Nanobody substitutions against a Nematocida trafficking protein particle complex subunit

The target was a trafficking protein particle complex subunit from Nematocida.

Target sequence: MIHGVLIVNSCGGLIYDEIIPSAFSGDLNIDRVIAMASTIYTAMEILSSHGITQRAGKYTKMYLRYEKASLTAMKTQTDMIFVIIHDTADTAASILKYVENAHVSFVNSILHNPEYYVDDRISIKFLHLENARRN

Starting nanobody, numbered sequentially along its chain: QWQLVESGGGLVQAGGSLRLSCTASGFTSSYGARGWYRQTAGNEREWVAFITYFGITDYADSVKGRFTISRDNAKNTVYLQMNSLKPEDTAVYYCATYRSGSSDPYSWGQGTPVTVSS

Predicted structure:
């Protein structure tokens, strides 16, 4: 089951977050979410600089466990990062499929929006996490 | 101004263990990633390990399974536990701090020498 999604731009900026309240212990304020995004972005940069990369489809992948959940980060060819917070039991293939669909949704819902500025914070919810768990 | 202070280096027999410490002093964000590097004479610094604020870690293949990086955020201190030491681990070990989003360290400690005798 998907518990949340972060989208990080090519400069490490958090541009989208949607996380269910029960995903992690303690209060999940915006400062903690920004710190998570920065941590993941920095880790991927360090791994890449030392030639330690994994691939999933067209994406560069990093997997980690945090508390009771798993985080899978997938970097696009345009250096955007989709971070998926999910159950540890979810298969890598199912997470890749979710990222592919989220990437398409981002293109259709955000890049085609005339009010969206590139790399700006996305204020609308476009991924529908509760519905995604049924797929 | 950052200052990084390494300690814990010394002479140890092959198969032994050492624990390095690196404490950051001065005003600093607790969210910064930290790394360990090592250098032998005539060579460039070699990356050993990194750790982020939330505990994401990884290691160079040459030390994986033998070395463990950890951090105590309350003390602003990073540790490198080095087990099953080999003569090839002989180097000056440097602690480093990364800027957010950068793989290039911007601040270094003075280094602590480690010698592993056969």
């Amino acid at each position: 089951m998907i518990h949340g999604v972060l989208i990080v731009n090519s400069c490490g900026g958090l541009i989208y977050d949607e996380i269910i309240p029960s995903a992690f212990s303690g209060d999940l304020n915006i400062d903690r979410v920004i710190a998570m995004a920065s941590t993941i972005y920095t880790a991927m940069e360090i791994l890449s600089s030392h030639g330690i990369t994994q691939r999933a489809g067209k994406y560069t992948k990093m997997y980690l466990r945090y508390e009771k959940a798993s985080l899978t980060a997938m970097k696009t060819q345009t250096d955007m990062i989709f971070v998926i917070i999910h159950d540890t039991a979810d298969t890598a293939a199912s997470i890749l499929k979710y990222v592919e669909n989220a990437h398409v949704s981002f293109v259709n819902s955000i890049l085609h929006n005339p009010e969206y500025y590139v790399d700006d914070r996305i204020s609308i919810k476009f991924l529908h996490l509760e519905n995604a768990r049924r797929n | 101004q950052w200052q990084l202070v390494e300690s814990g280096g010394g002479l140890v027999q092959a198969g032994g263990s050492l624990r390095l410490s690196c404490t950051a002093s001065g005003f600093t964000s607790s969210y910064g990633a930290r790394g360990w590097y090592r250098q032998t004479a005539g060579n460039e610094r070699e990356w050993v390990a990194f750790i982020t604020y939330f505990g994401i870690t990884d290691y160079a293949d040459s030390v994986k399974g033998r070395f463990t990086i950890s951090r105590d955020n309350a003390k602003n201190t990073v540790y490198l536990q080095m087990n099953s030491l080999k003569p090839e681990d002989t180097a000056v070990y440097y602690c480093a701090t990364y800027r957010s989003g950068s793989s290039d360290p911007y601040s270094w400690g003075q280094g602590t020498p480690v010698t592993v005798s056969s």

All structures and effects on binding were a prediction model's estimates, and none was measured.

Design 1. The binder received F50Y in CDR2 and S100E and G101D in CDR3. F50 had rested against target A43, I46 and L47, while S100 and the G101 backbone had hydrogen-bonded to target S38 and T42, respectively. Carrying these substitutions, the modelled complex appeared less stable than the starting one, which remained the parent sequence. No reliable pose emerged, so the cost could not be traced to the added hydroxyl or either new charge.

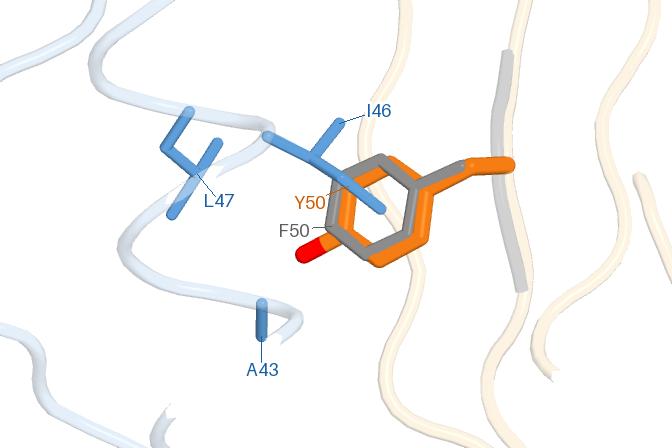
F50Y is overlaid on the parent pose, with the old side chain gray, the new one orange, and target A43, I46 and L47 blue. In every panel, a dashed line is a polar contact in that particular model; the text counts only contacts that most of the models share.

Design 2. Y31N in CDR1 was combined with F50Y and G101S. Binder Y31 had touched target A35, F50 the nonpolar patch around target I46, and G101 target T42. The prediction was that these substitutions left the binder binding less tightly. Its placement was uncertain. F50Y, shared with design 1, may have put a hydroxyl in unsuitably oily surroundings, but it was never tested alone.

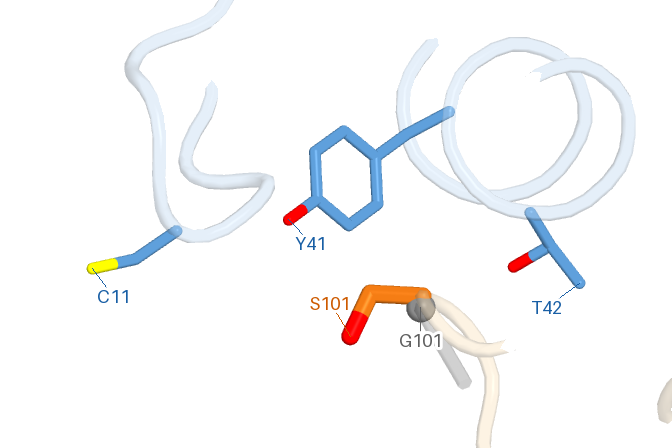
G101S is overlaid on the parent pose near target C11, Y41 and T42.

Design 3. Y53F removed the hydroxyl from a CDR2 residue that had only grazed target T39. Predicted binding after this substitution was reduced. The variant could not be placed with confidence, and the faint original contact did not explain the loss.

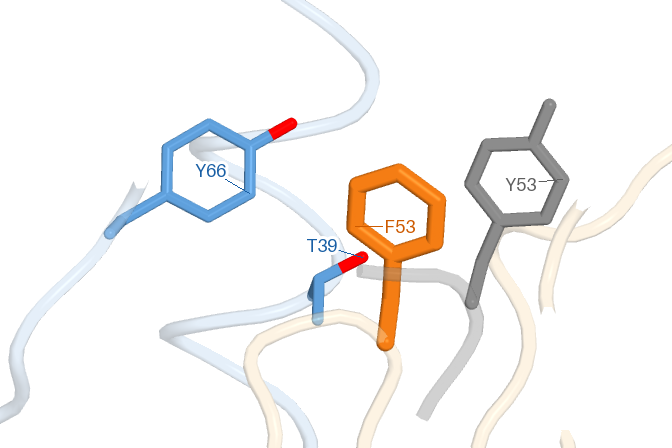
Y53F is shown with target T39 and Y66.

Design 4. T52I and F54N in CDR2 accompanied S100T. Binder T52 had touched target T39, F54 had covered target A35, M36, T39 and Y66, and S100 had hydrogen-bonded to target S38. The modelled complex appeared about as stable as that of the parent sequence, which was retained. In a shifted pose, I52 met target A43, I46 and L47, N54 had no steady partner, and T100 kept the hydrogen bond while reaching target Y41. These and other new contacts may have offset the lost ring.

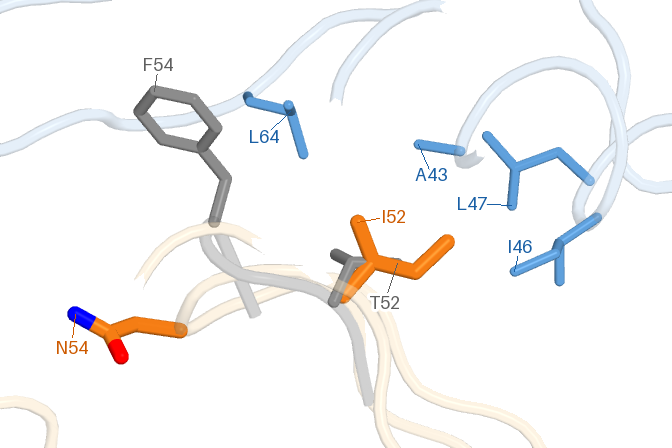
T52I and F54N are shown near target A43, I46, L47 and L64, with the old binder overlaid on the new pose.

Design 5. Y98M, S100Q and S103Y altered CDR3. Binder Y98 had leaned on target I46, S100 had hydrogen-bonded to target S38, and S103 had touched target E45 and I46. Together they were predicted to loosen the binder's hold on the target. Without a dependable pose, the contacts offered no explanation.

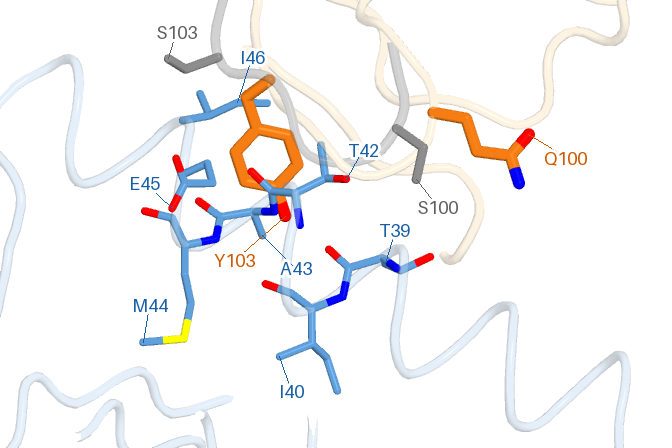
S103Y and S100Q are overlaid on the parent pose beside target residues including T42, E45 and I46.

Design 6. Y31V, D58Y and G101Y changed each CDR in turn. Binder Y31 had touched target A35, D58 had lain against target L47, and the G101 backbone had bonded to target T42. Predicted binding improved, and this design became the parent sequence. V31 made no steady contact, Y58 met target L47 and M62, and Y101 kept the backbone bond while reaching target G12, S38 and Y41. Framework Y37 gained a hydrogen bond to target H50, though binder S100 lost its bond to target S38. Removing a charge beside a leucine plausibly helped, but no substitution was isolated.

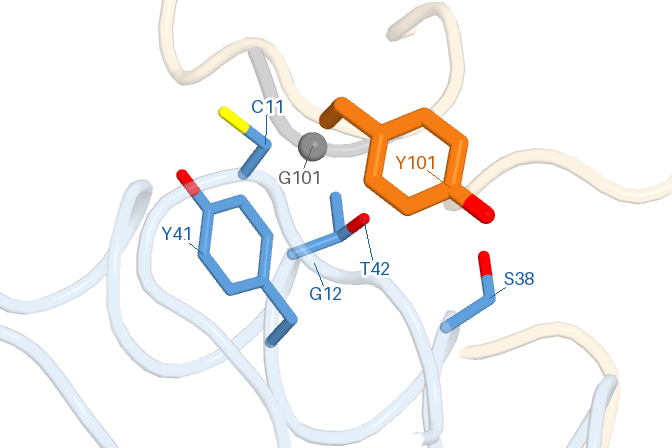
G101Y is shown with target C11, G12, S38, Y41 and T42.

Design 7. Y53F and F54L were combined with the reversion Y101G. Binder Y53 had lacked a steady partner, F54 had touched target A35 and T39, and Y101 had contacted target G12, S38, Y41 and T42. With these substitutions, the computed complex appeared less stable than that of the parent sequence. Its geometry was unresolved. Y53F had been unfavorable alone and may have contributed, as may the loss of either aromatic ring.

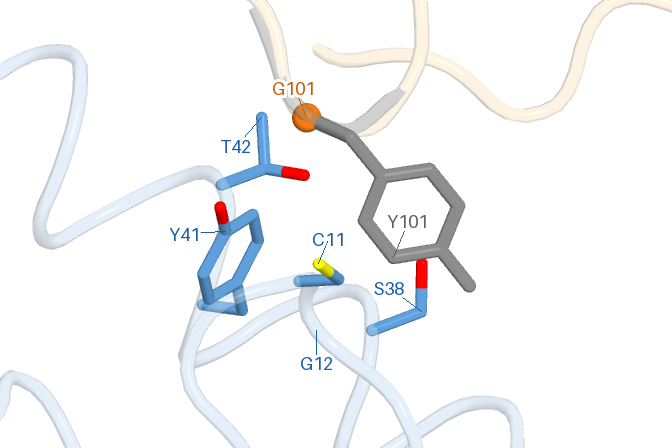
Y101G is shown beside target C11, G12, S38, Y41 and T42.

Design 8. F54L and Y101G were next joined by Y58K. Binder Y58 had rested on target L47 and M62, F54 on target A35 and T39, and Y101 on the surface around target Y41. The binder was predicted to bind far less tightly. No trustworthy pose was obtained, although a charged lysine would plausibly suit the leucine and methionine poorly.

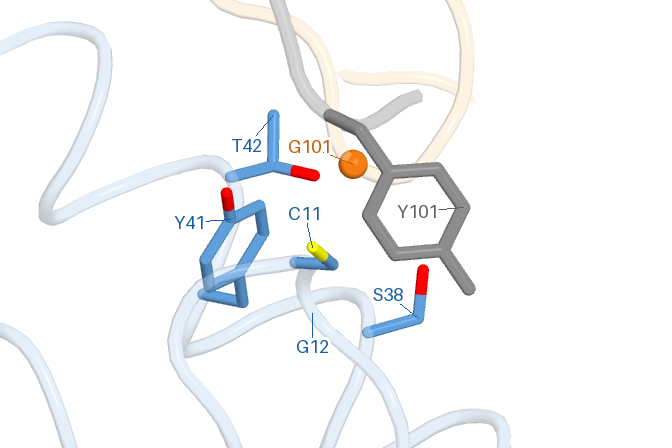
Y101G is drawn among target C11, G12, S38, Y41 and T42.

Design 9. Y58A and Y101G accompanied D104E in CDR3. Binder Y58 had covered target L47 and M62, Y101 had met target G12, S38, Y41 and T42, and D104 had made no lasting contact. Computed binding improved greatly, making this the parent sequence. A58 still touched target L47, G101 only brushed target T42, and E104 had no steady partner. Elsewhere, binder W47, F50 and F54 gained contacts with target L47, L64 and R32, respectively. A small, neutral residue at 58 may have let them settle closer, though the credit could not be divided. Evidently Y101 was dispensable in this setting.

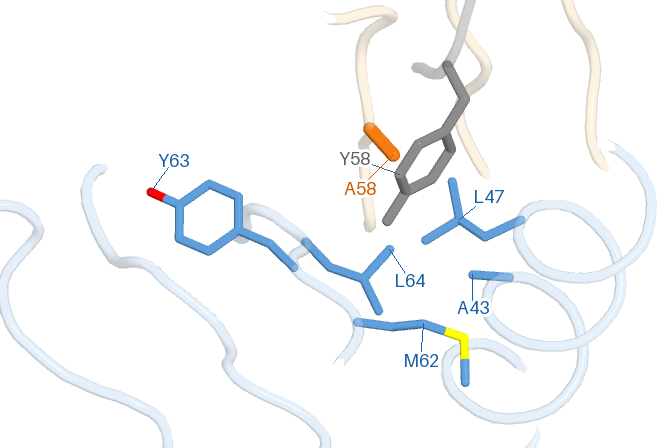
Y58A is shown with target A43, L47, M62, Y63 and L64.

Design 10. F54Y added a hydroxyl to the CDR2 ring that had lain against target R32, M36, T39 and Y66. Carrying it, the modelled complex appeared about as stable as before, and the parent sequence was kept. Y54 touched target R32 and A35, suggesting that this surface could accommodate either ring through somewhat different contacts.

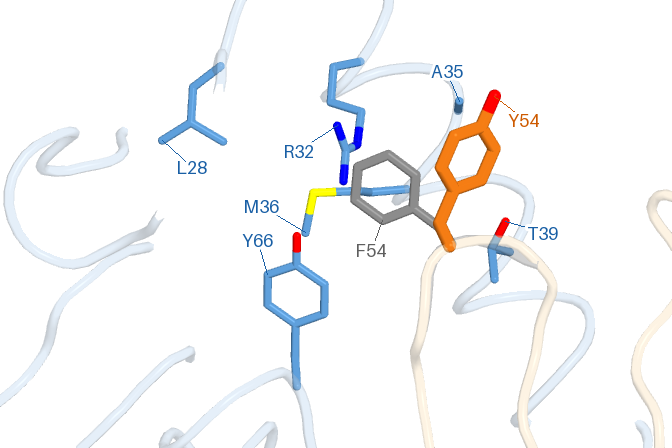
F54Y is shown with target L28, R32, A35, M36, T39 and Y66.

Design 11. T52S removed a methyl group from the CDR2 threonine that had sat against target T39. In the prediction, this left the binder binding much less tightly. S52 scarcely reached that residue, binder F50 lost target L64, and binder F54 lost target R32 and M36. The methyl group probably both filled a small space and helped position the neighboring rings.

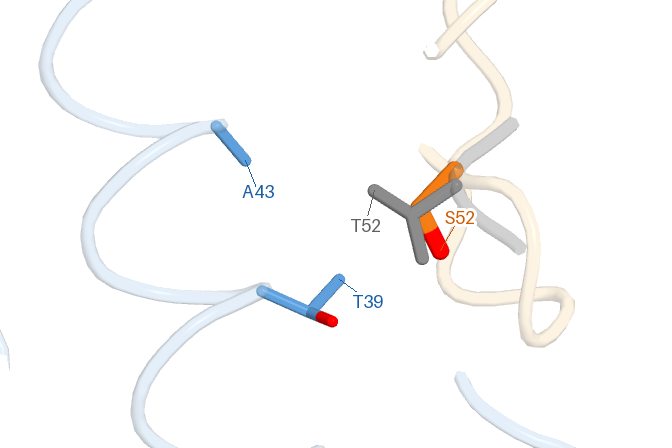
T52S is shown with target T39 and A43.

Design 12. F50S, F54S and Y98F changed aromatic residues in CDR2 and CDR3. Binder F50 had contacted target A43, I46, L47 and L64, F54 had met target R32, M36, T39 and Y66, and Y98 had touched target I46. Expected binding fell sharply. The pose was uncertain, but serines could hardly have replaced the nonpolar surface of the phenylalanines. The share due to Y98F was unknown.

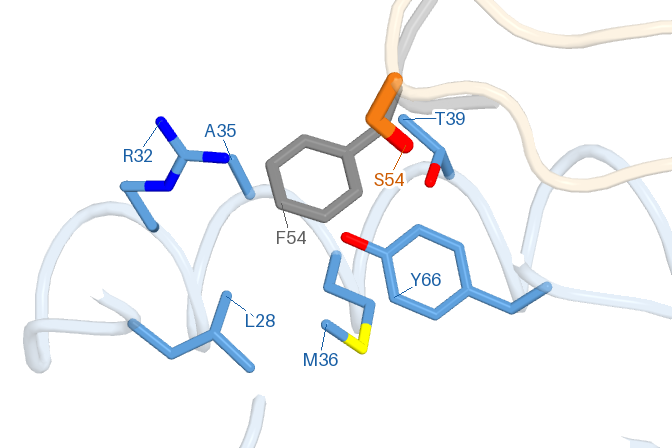
F54S is overlaid on the parent pose near target R32, M36, T39 and Y66.

Design 13. T52I and I56W in CDR2 were combined with S102G in CDR3. Binder T52 had touched target T39, I56 had nestled against target I40, L64 and Y66, and S102 had skimmed target T42 and I46. The predicted complex appeared far less stable than that of the parent sequence. I52 additionally reached target I40, A43 and L64, W56 spread to target L71 and I85, and G102 remained peripheral. However, binder F54 lost target T39 and Y66, and binder S103 lost target I46. The added bulk may have displaced packing more valuable than any it created.

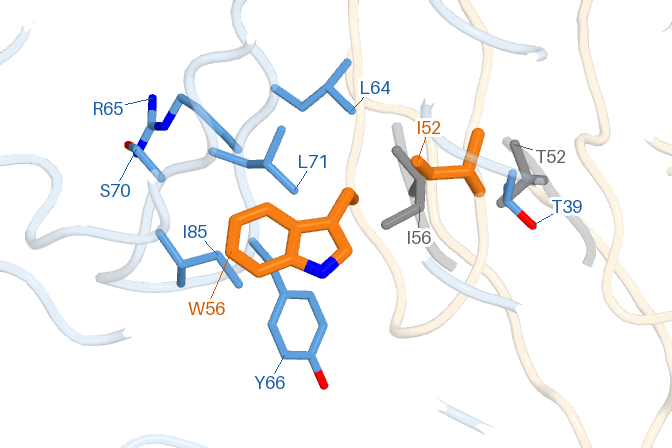
I56W and T52I are shown with target T39, L64, R65, Y66, S70, L71 and I85.

Design 14. G55V in CDR2 accompanied S102V and S103Y. Binder G55 had lightly touched target R65 and Y66, S102 had grazed target T42 and I46, and S103 had rested on target E45 and I46. These substitutions were expected to leave binding far weaker. Y103 added contact with target T42 and a backbone hydrogen bond to target S49, but V55 gained nothing, V102 had no steady partner, and binder F54 lost target Y66. The contacts did not explain so large a drop; replacing glycine may have strained the CDR2 turn.

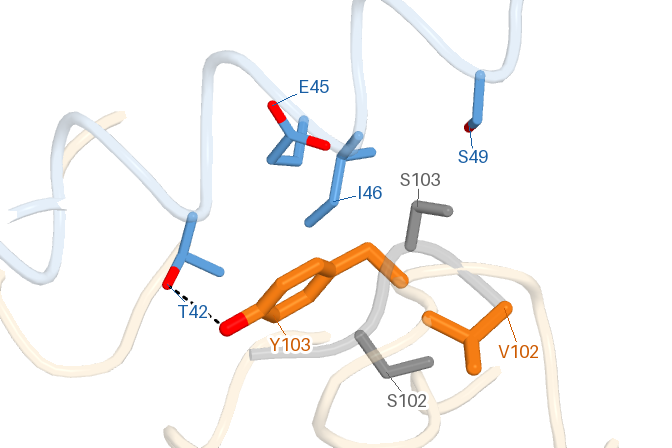
S103Y and S102V are shown with target T42, E45, I46 and S49.

Design 15. F50M replaced the CDR2 ring that had covered target A43, I46, L47 and L64. Predicted binding after this substitution improved, and the design became the parent sequence. M50 touched only target A43 and I46, while binder Y53 gained contact with target T39. Flexible yet still nonpolar, methionine may have fitted the helix more comfortably than a rigid ring.

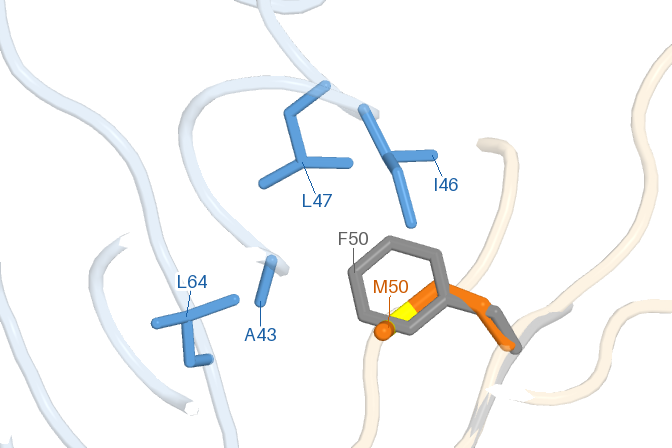
F50M is shown with target A43, I46, L47 and L64.

Design 16. A58D, Y98H and S103T changed binder residues that had touched target L47, I46 and E45, respectively. Carrying them, the modelled complex appeared much less stable than that of the parent sequence. No convincing pose was found. Returning a charge beside target L47 was a plausible cause, consistent with designs 6 and 8, but the CDR3 substitutions could also have been responsible.

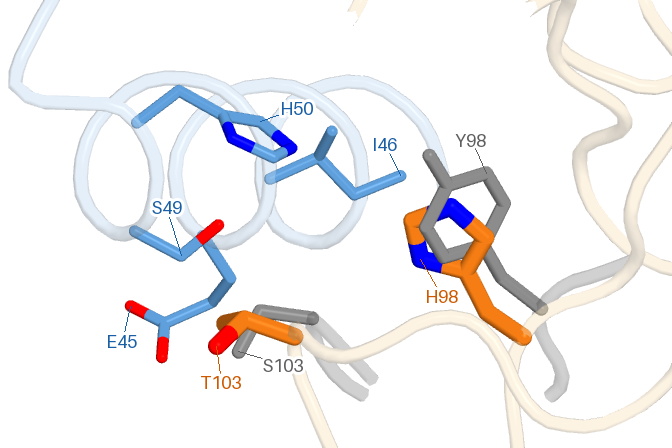
Y98H and S103T are overlaid on the parent pose near target E45, I46, S49 and H50.

The best overall was design 15, which carried Y31V, F50M, D58A and D104E and was predicted to bind far better than the starting nanobody.

Final sequence: QWQLVESGGGLVQAGGSLRLSCTASGFTSSVGARGWYRQTAGNEREWVAMITYFGITAYADSVKGRFTISRDNAKNTVYLQMNSLKPEDTAVYYCATYRSGSSEPYSWGQGTPVTVSS

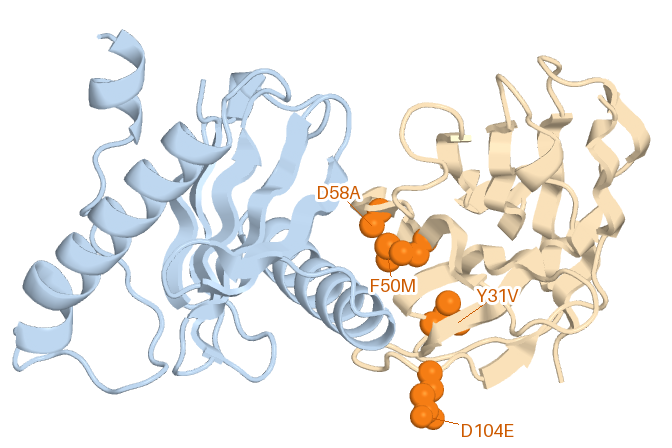
The final complex is shown with the target pale blue, the binder pale orange, and side chains differing from the start as orange spheres.

The predictions favored a largely nonpolar CDR2 fitted against the target's helical surface from R32 to L47 and its strand at L64 to Y66. Single substitutions gave the clearest guidance for the binder: methionine over phenylalanine at 50, threonine over serine at 52, tyrosine over phenylalanine at 53, and either of those rings at 54. Combined substitutions suggested, less firmly, keeping G55 and I56 and placing a small, neutral residue at 58.

Around this core, framework Y37 and W47 met target H50, and the binder's T57 backbone hydrogen-bonded to that of target R65. In CDR3, Y98 touched target I46, the G101 backbone bonded to target T42, and S103 met target E45. The predictions disfavored combinations that introduced charge at binder position 58, a hydroxyl at 50, or extra bulk at 55, 56 or 103. Side chains that preserved their neighbors' packing generally fared better than those that merely touched more of the target.